The target was Activator of Hsp90 ATPase homologue 1/2-like C-terminal domain-containing protein from Tessaracoccus flavescens: MIRHTTGRLRGDNEIAVARTFRGTADDVWQSFTDPTRLSRWYGTYTGDCADGRVTVVMTAEEGHEGTPFHIVRCERPHVLEARAEEAGVEWRLTLEVTEHDGISTLTLVQAFDSPDEVGSVGPGWEYYLDRLVAAETGQDVEAISWDEYYPVQQAYYTQLATQMRF

The starting design was an 88-residue minibinder: MEERYSPEERARLDRMQAFVREMRLFAAYPFPPRQRRLARAFVAYLRDEGLYARDASPKAIRLDDPATAEAVERFIRENGLEHYLEAA

This is the structural model for those sequences.
Amino acid sequence: MIRHTTGRLRGDNEIAVARTFRGTADDVWQSFTDPTRLSRWYGTYTGDCADGRVTVVMTAEEGHEGTPFHIVRCERPHVLEARAEEAGVEWRLTLEVTEHDGISTLTLVQAFDSPDEVGSVGPGWEYYLDRLVAAETGQDVEAISWDEYYPVQQAYYTQLATQMRF
Amino acid sequence: MEERYSPEERARLDRMQAFVREMRLFAAYPFPPRQRRLARAFVAYLRDEGLYARDASPKAIRLDDPATAEAVERFIRENGLEHYLEAA
């Protein structure tokens, strides 16, 4: 199956990847904050937003130590901003939810310090957001194949990266 | 400018460098479990060989170090990944 790219350049050094859903912003918020719902498409977490830190473990990596995220903003149901570091790379991630006329839009925004990672990160989020849509619409999440995204989408995101300013 | 390697040797080193970059990225990003496990195994392998420190710069893995180049080639061979080193 061919998966077209949806990510866009935002500002100087960010990409924004979005999906739309029938329903409320709060329902979409729960698709990535309710541990049971999150586990259907990405993984689970431990920790507490009140302490400003959670640790995320991807579903197929149970037993791994996980990725700690520092919660920068948590303004339910509209903005979750978090930072993480893994393998010497800092992740600066924002999930934004807007709602108009019973249609909600989830936008994942990632900021970059250099162009080197964009070609790999972009396809990664296209893949996981399509898994989210499948999970939330009763489709088969496991029918979504990584080979449909990477490296086939890498050129698109590498080209976006050439337009960034750092 | 002097060429220290034949064109074929240079192309192979370039492909090895691309492999190293890809493994570093796969270890740091939300890729599917297979890609992440391979990348983590590669990093652990280099650490076991004493060629990668935890606090080293992300770009500290350099193939101009013969020991590092040998270790990378050995990892590729032992894991059936020789296609990374072959011409397209």
């Amino acid at each position: 199956m061919i998966r077209h790219t949806t990510g866009r350049l935002r500002g100087d050094n960010e990409i924004a990847v979005a999906r739309t859903f029938r329903g409320t912003a709060d329902d979409v918020w729960q698709s990535f904050t309710d541990p049971t719902r999150l586990s259907r498409w990405y993984g689970t977490y431990t920790g507490d937003c009140a302490d400003g830190r959670v640790t995320v473990v991807m579903t197929a990596e149970e037993g791994h130590e996980g990725t700690p995220f520092h919660i920068v903003r948590c303004e339910r149901p509209h903005v979750l901003e978090a930072r993480a570091e893994e393998a010497g790379v800092e992740w600066r991630l924002t999930l934004e939810v807007t709602e108009h006329d019973g249609i909600s839009t989830l936008t994942l925004v990632q900021a970059f310090d250099s162009p080197d990672e964009v070609g790999s990160v972009g396809p990664g989020w296209e893949y996981y957001l399509d898994r989210l849509v499948a999970a939330e619409t009763g489709q088969d999440v496991e029918a979504i194949s990584w080979d449909e995204y990477y490296p086939v989408q890498q050129a698109y995101y590498t080209q976006l990266a050439t337009q960034m300013r750092f | 400018m002097e060429e220290r390697y034949s064109p074929e040797e240079r192309a192979r080193l370039d492909r090895m460098q691309a492999f190293v970059r890809e493994m570093r990225l796969f270890a740091a990003y939300p890729f599917p479990p297979r890609q992440r496990r391979l990348a983590r195994a590669f990093v652990a392998y280099l650490r076991d060989e004493g060629l990668y420190a935890r606090d080293a710069s992300p770009k500290a893995i350099r193939l101009d170090d013969p020991a590092t180049a040998e270790a990378v080639e050995r990892f590729i061979r032992e894991n059936g990944l020789e296609h990374y080193l072959e011409a397209a």

The site combined an aromatic patch (target W91, W125, Y128 and W146) with an acidic edge (target E61 and E86). A binder loop lay across the aromatics, flanked by the first helix near target E117 and Y150 and the second near E61. All structures and binding effects here came from prediction, not laboratory measurement.

## Position 28

The first candidate swapped A to G at position 28, a loop residue that grazed target E86, A87 and W91. It was predicted to bind better and became the working design.

Glycine itself made little contact, but binder E22 gained a hydrogen bond to target S120, and the binder's Y29 backbone gained one to Y42. Added flexibility may have let the loop settle.

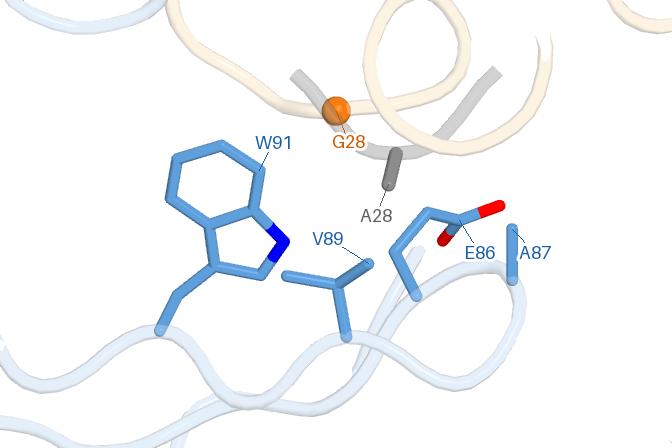
A to G at position 28 near target E86, A87 and W91, with the old side chain gray, the new orange and target residues blue. In every panel, a dashed line is a polar contact in that particular model; the description keeps to bonds found in a majority of the models.

## Positions 29 and 31

Next came Y to F at position 29 and F to Y at position 31. Y29 had hydrogen-bonded to target T67 and Y42, while F31 lay against S120, V121 and W146. Computed binding went down, and both swaps were dropped.

F29 lost those bonds, and Y31's hydroxyl reached the backbone of target S120 and V121. Burying a hydroxyl can cost more than its bonds repay, but either swap could have been responsible.

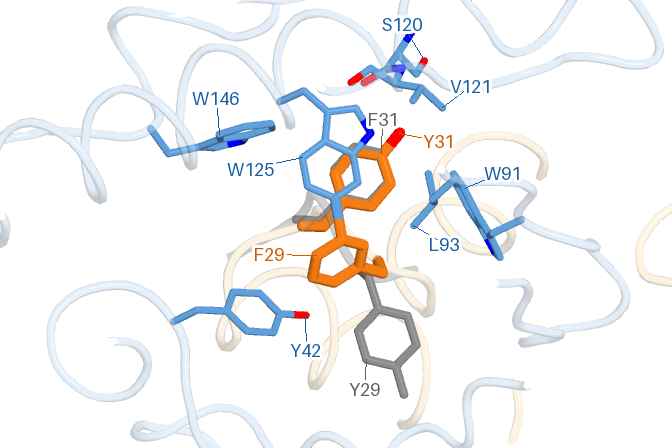
Y to F at position 29 and F to Y at position 31, with target Y42, S120, V121 and W146.

## Positions 26 and 33

This candidate changed F to L at position 26, which rested on target Y150, and P to L at position 33, which met A60. It came out far behind in the prediction and was discarded.

No reliable placement emerged. Losing an aromatic contact, or a proline that organized the second helix's start, could explain that.

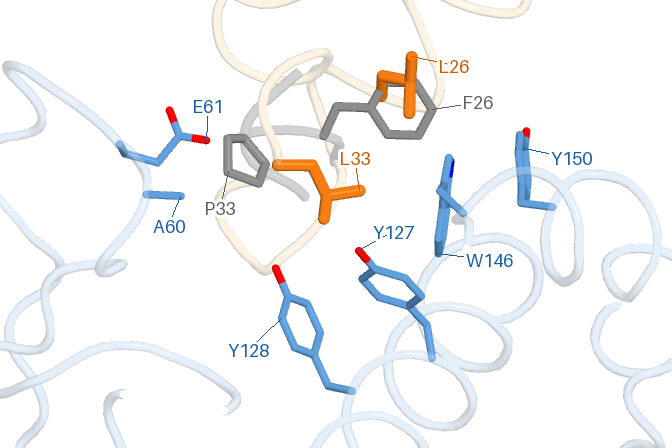
F to L at position 26 and P to L at position 33, with target A60 and Y150.

## Position 30

The loop proline touching target W91, V121, G124 and W125 was replaced, P to A at position 30. Computed binding rose, and the swap was kept.

Alanine retained these neighbors except V121, while binder R24 and Y29 gained hydrogen bonds to the target backbone at A87 and E85, respectively. A small, less constrained residue probably suited this tight spot.

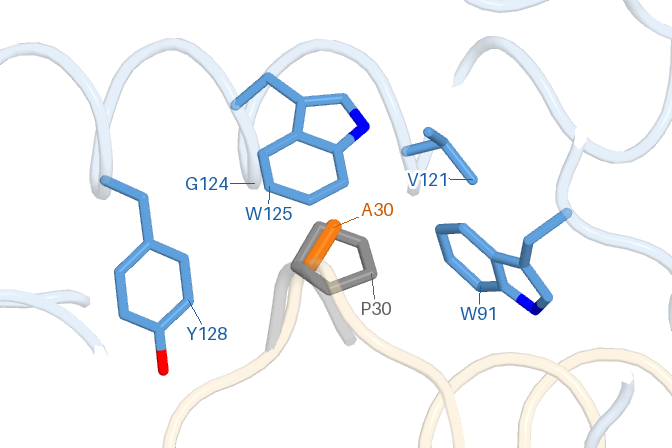
P to A at position 30, with target W91, G124 and W125.

## Positions 37 and 40

Two arginines changed: R to N at position 37, which brushed target A60, and R to Q at position 40, which formed a salt bridge with E61. The candidate was predicted to bind much worse and was set aside.

N37 made only glancing contact, and Q40 hydrogen-bonded to target H64 instead of pairing with E61. Removing positive charge beside an acidic edge plausibly hurt.

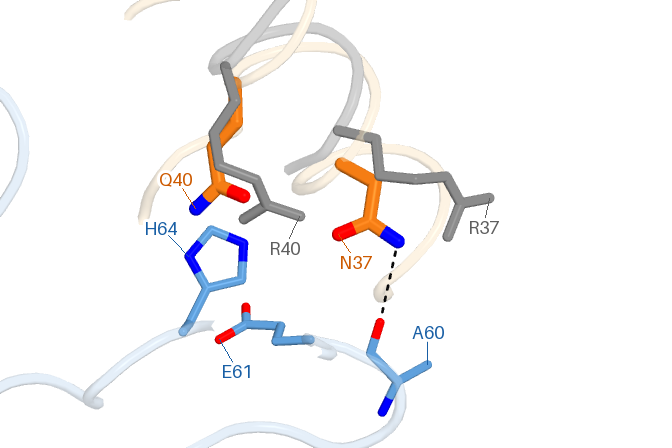
R to N at position 37 and R to Q at position 40, with target A60, E61 and H64.

## Positions 26 and 30

Here F to L at position 26, beside target Y150, accompanied A to T at position 30, against W91, G124 and W125. Computed binding fell sharply, so neither stayed.

The binder's placement was uncertain. Branched threonine might have crowded the loop, although leucine at 26 was again a suspect.

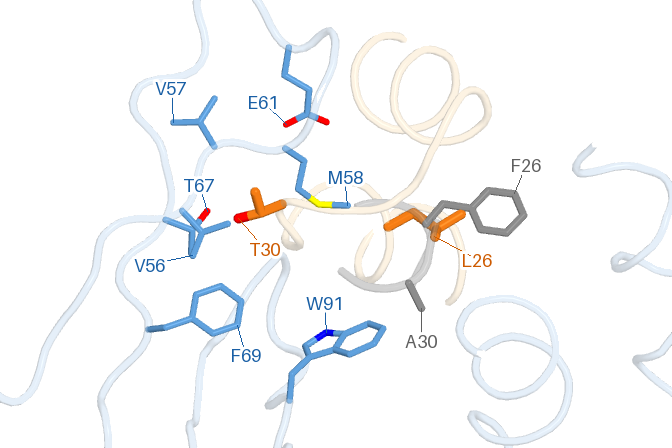
A to T at position 30 and F to L at position 26, laid onto the earlier pose, with target M58, T67, F69 and W91.

## Positions 30 and 32

A to L at position 30, again against target W91, G124 and W125, was paired with P to H at position 32, which touched Y127 and W146. The pair came out behind in the prediction and was dropped.

The binder shifted: H32 kept the proline's partners, but L30 now met target M58, T67, F69 and W91. Leucine may have been too large for alanine's niche.

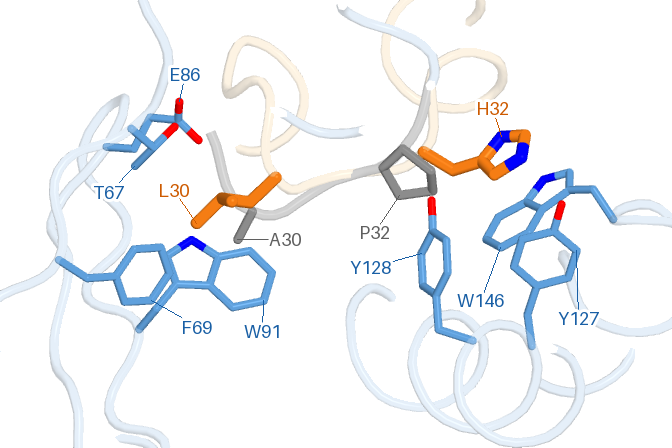
A to L at position 30 and P to H at position 32, with the old binder laid onto the new pose near target F69, W91 and W146.

## Position 27

Swapping A to F at position 27 enlarged a residue that skimmed target E86 and A87. Computed binding was essentially unchanged, and alanine stayed.

The ring leaned on both residues, but binder Y29 lost its bond to the target's E85 backbone. Gains and losses apparently cancelled.

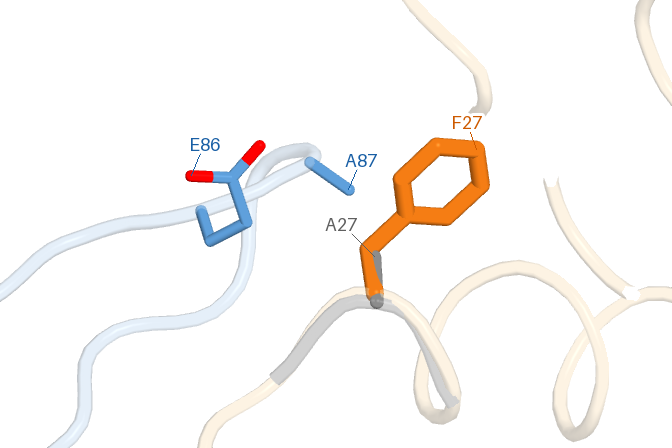
A to F at position 27, with target E86 and A87.

## Position 31

The swap F to E at position 31 removed a ring nestled among target W91, S120, V121 and W146. This candidate was predicted to bind far worse and was abandoned.

It could not be placed dependably, probably because a charged carboxylate suited this largely nonpolar pocket poorly.

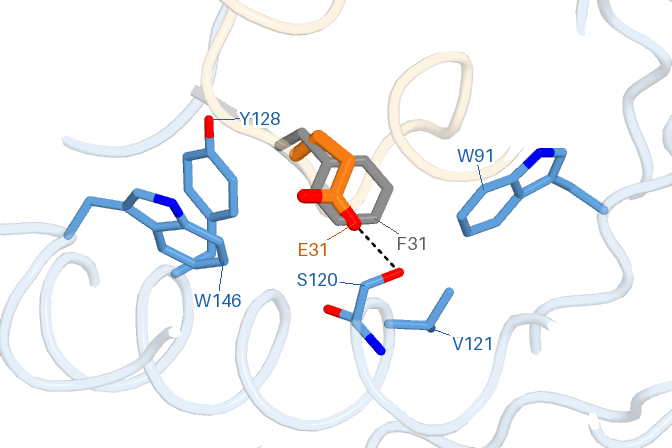
F to E at position 31, with target W91, S120, V121 and W146.

## Position 37

R to F at position 37 altered a residue in only light contact with target A60. Computed binding dropped steeply, and arginine remained.

No trustworthy arrangement was found. The old contact did not explain this, though longer-range attraction to the acidic edge might have mattered.

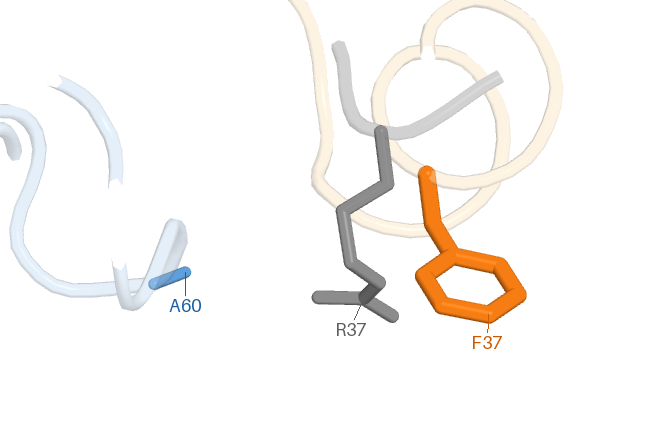
R to F at position 37, with target A60.

## Positions 22 and 58

E to L at position 22 replaced a hydrogen-bond partner of target S120 and Y150, while P to L at position 58 replaced a proline touching A87. The candidate came out behind in the prediction and was not kept.

L22 only grazed its neighbors, and L58 had no consistent contact. Either loss could have contributed, since leucine's side chain cannot hydrogen-bond and A87 lost a partner.

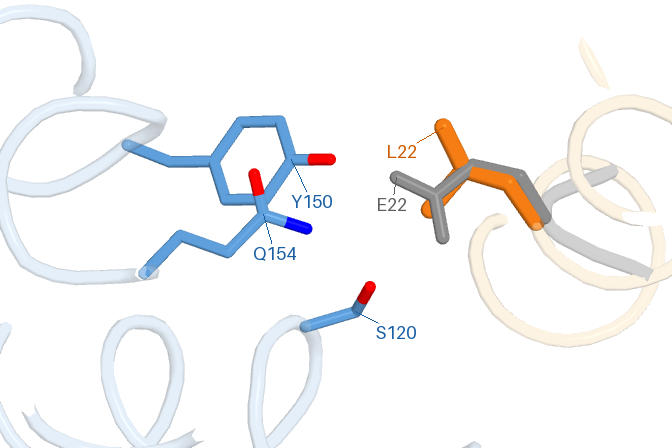
E to L at position 22, with target S120, Y150 and Q154.

## Positions 29 and 39

Y to F at position 29 returned, alongside A to G at position 39, which had no lasting target contact. Y29 lay among target T67, F69, A84 and W91, hydrogen-bonding to Y42, E85 and E86. Computed binding went up, making this the working design.

F29 kept the pocket and its backbone bond to Y42 but lost the other bonds, and G39 stayed clear of the target. The hydroxyl therefore seemed dispensable here. Neither swap was isolated, and the earlier F29 candidate differed at both 30 and 31 as well as 39.

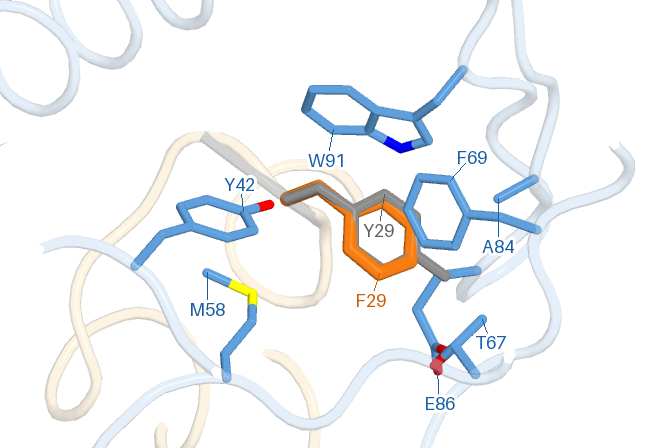
Y to F at position 29, with target Y42, T67, F69 and W91.

## Positions 29 and 36

F to K at position 29 changed the ring beside target F69 and W91, and R to Y at position 36 changed a residue touching M58 and salt-bridging E61. Computed binding plunged, and both were discarded.

The prediction gave no credible placement. Charge in a nonpolar pocket and a missing salt bridge were both plausible causes.

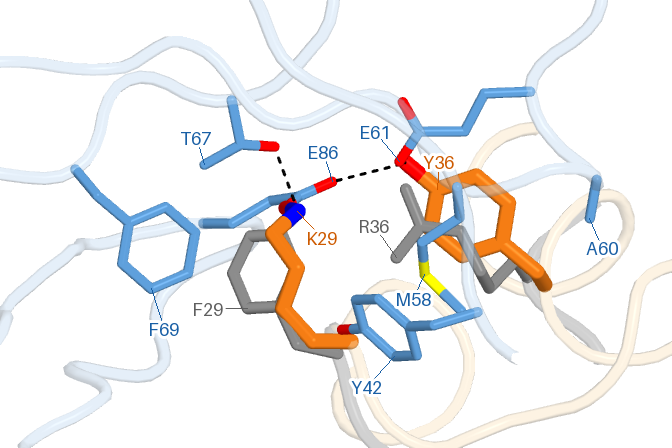
F to K at position 29 and R to Y at position 36, with target M58, E61 and F69.

## Positions 32 and 36

P to N at position 32, against target Y127 and W146, came with R to H at position 36, the partner of M58 and E61. This candidate finished far behind in the prediction and went no further.

Its position on the target was unresolved. Histidine, shorter and mostly neutral, probably replaced arginine poorly, and asparagine may have loosened the loop.

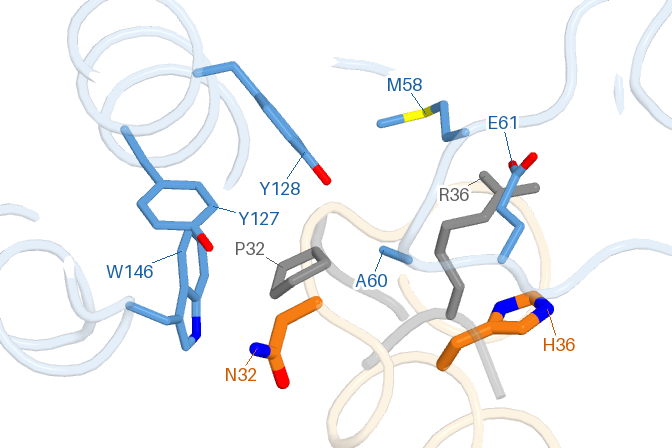
P to N at position 32 and R to H at position 36, with target E61, Y127 and W146.

## Positions 17 and 52

Q to R at position 17 and Y to L at position 52 changed residues without persistent target contacts. The candidate was predicted to bind better, and both swaps were retained.

Neither new residue engaged the target, so contacts did not explain the gain.

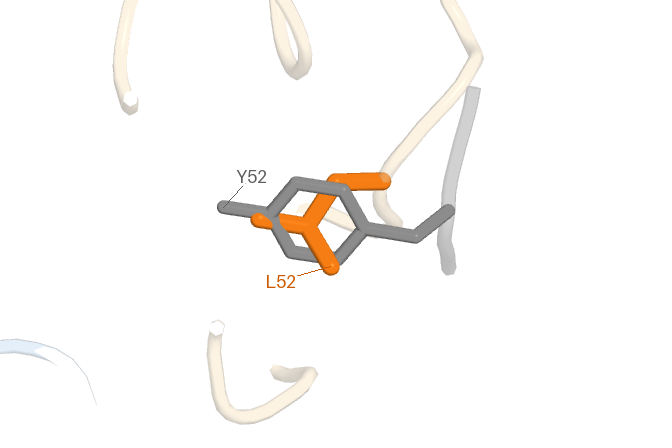
Y to L at position 52, with no target residue close enough to draw.

## What the predictions favored

That last candidate was the best overall and was predicted to bind far better than the start. It carried R17, G28, F29, A30, G39 and L52: MEERYSPEERARLDRMRAFVREMRLFAGFAFPPRQRRLGRAFVAYLRDEGLLARDASPKAIRLDDPATAEAVERFIRENGLEHYLEAA

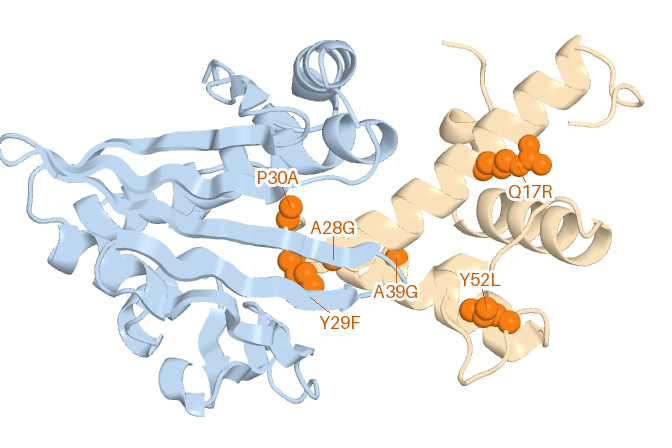
The final complex, with the target pale blue, the binder pale orange and changed side chains as orange spheres.

The predictions favored an interface built on the binder's loop: flexible G28, an aromatic ring at 29 beside target F69 and W91, small A30 against G124 and W125, and F31 between W91 and W146. On the flanks, they favored keeping binder E22 for hydrogen bonds, F26 against target Y150, the prolines at 32 and 33, and the arginines at 36, 37 and 40 near the acidic edge, though most of these were tested only in pairs. They argued against charge at 31 and probably 29, bulk at 30, and removing positive charge near target E61.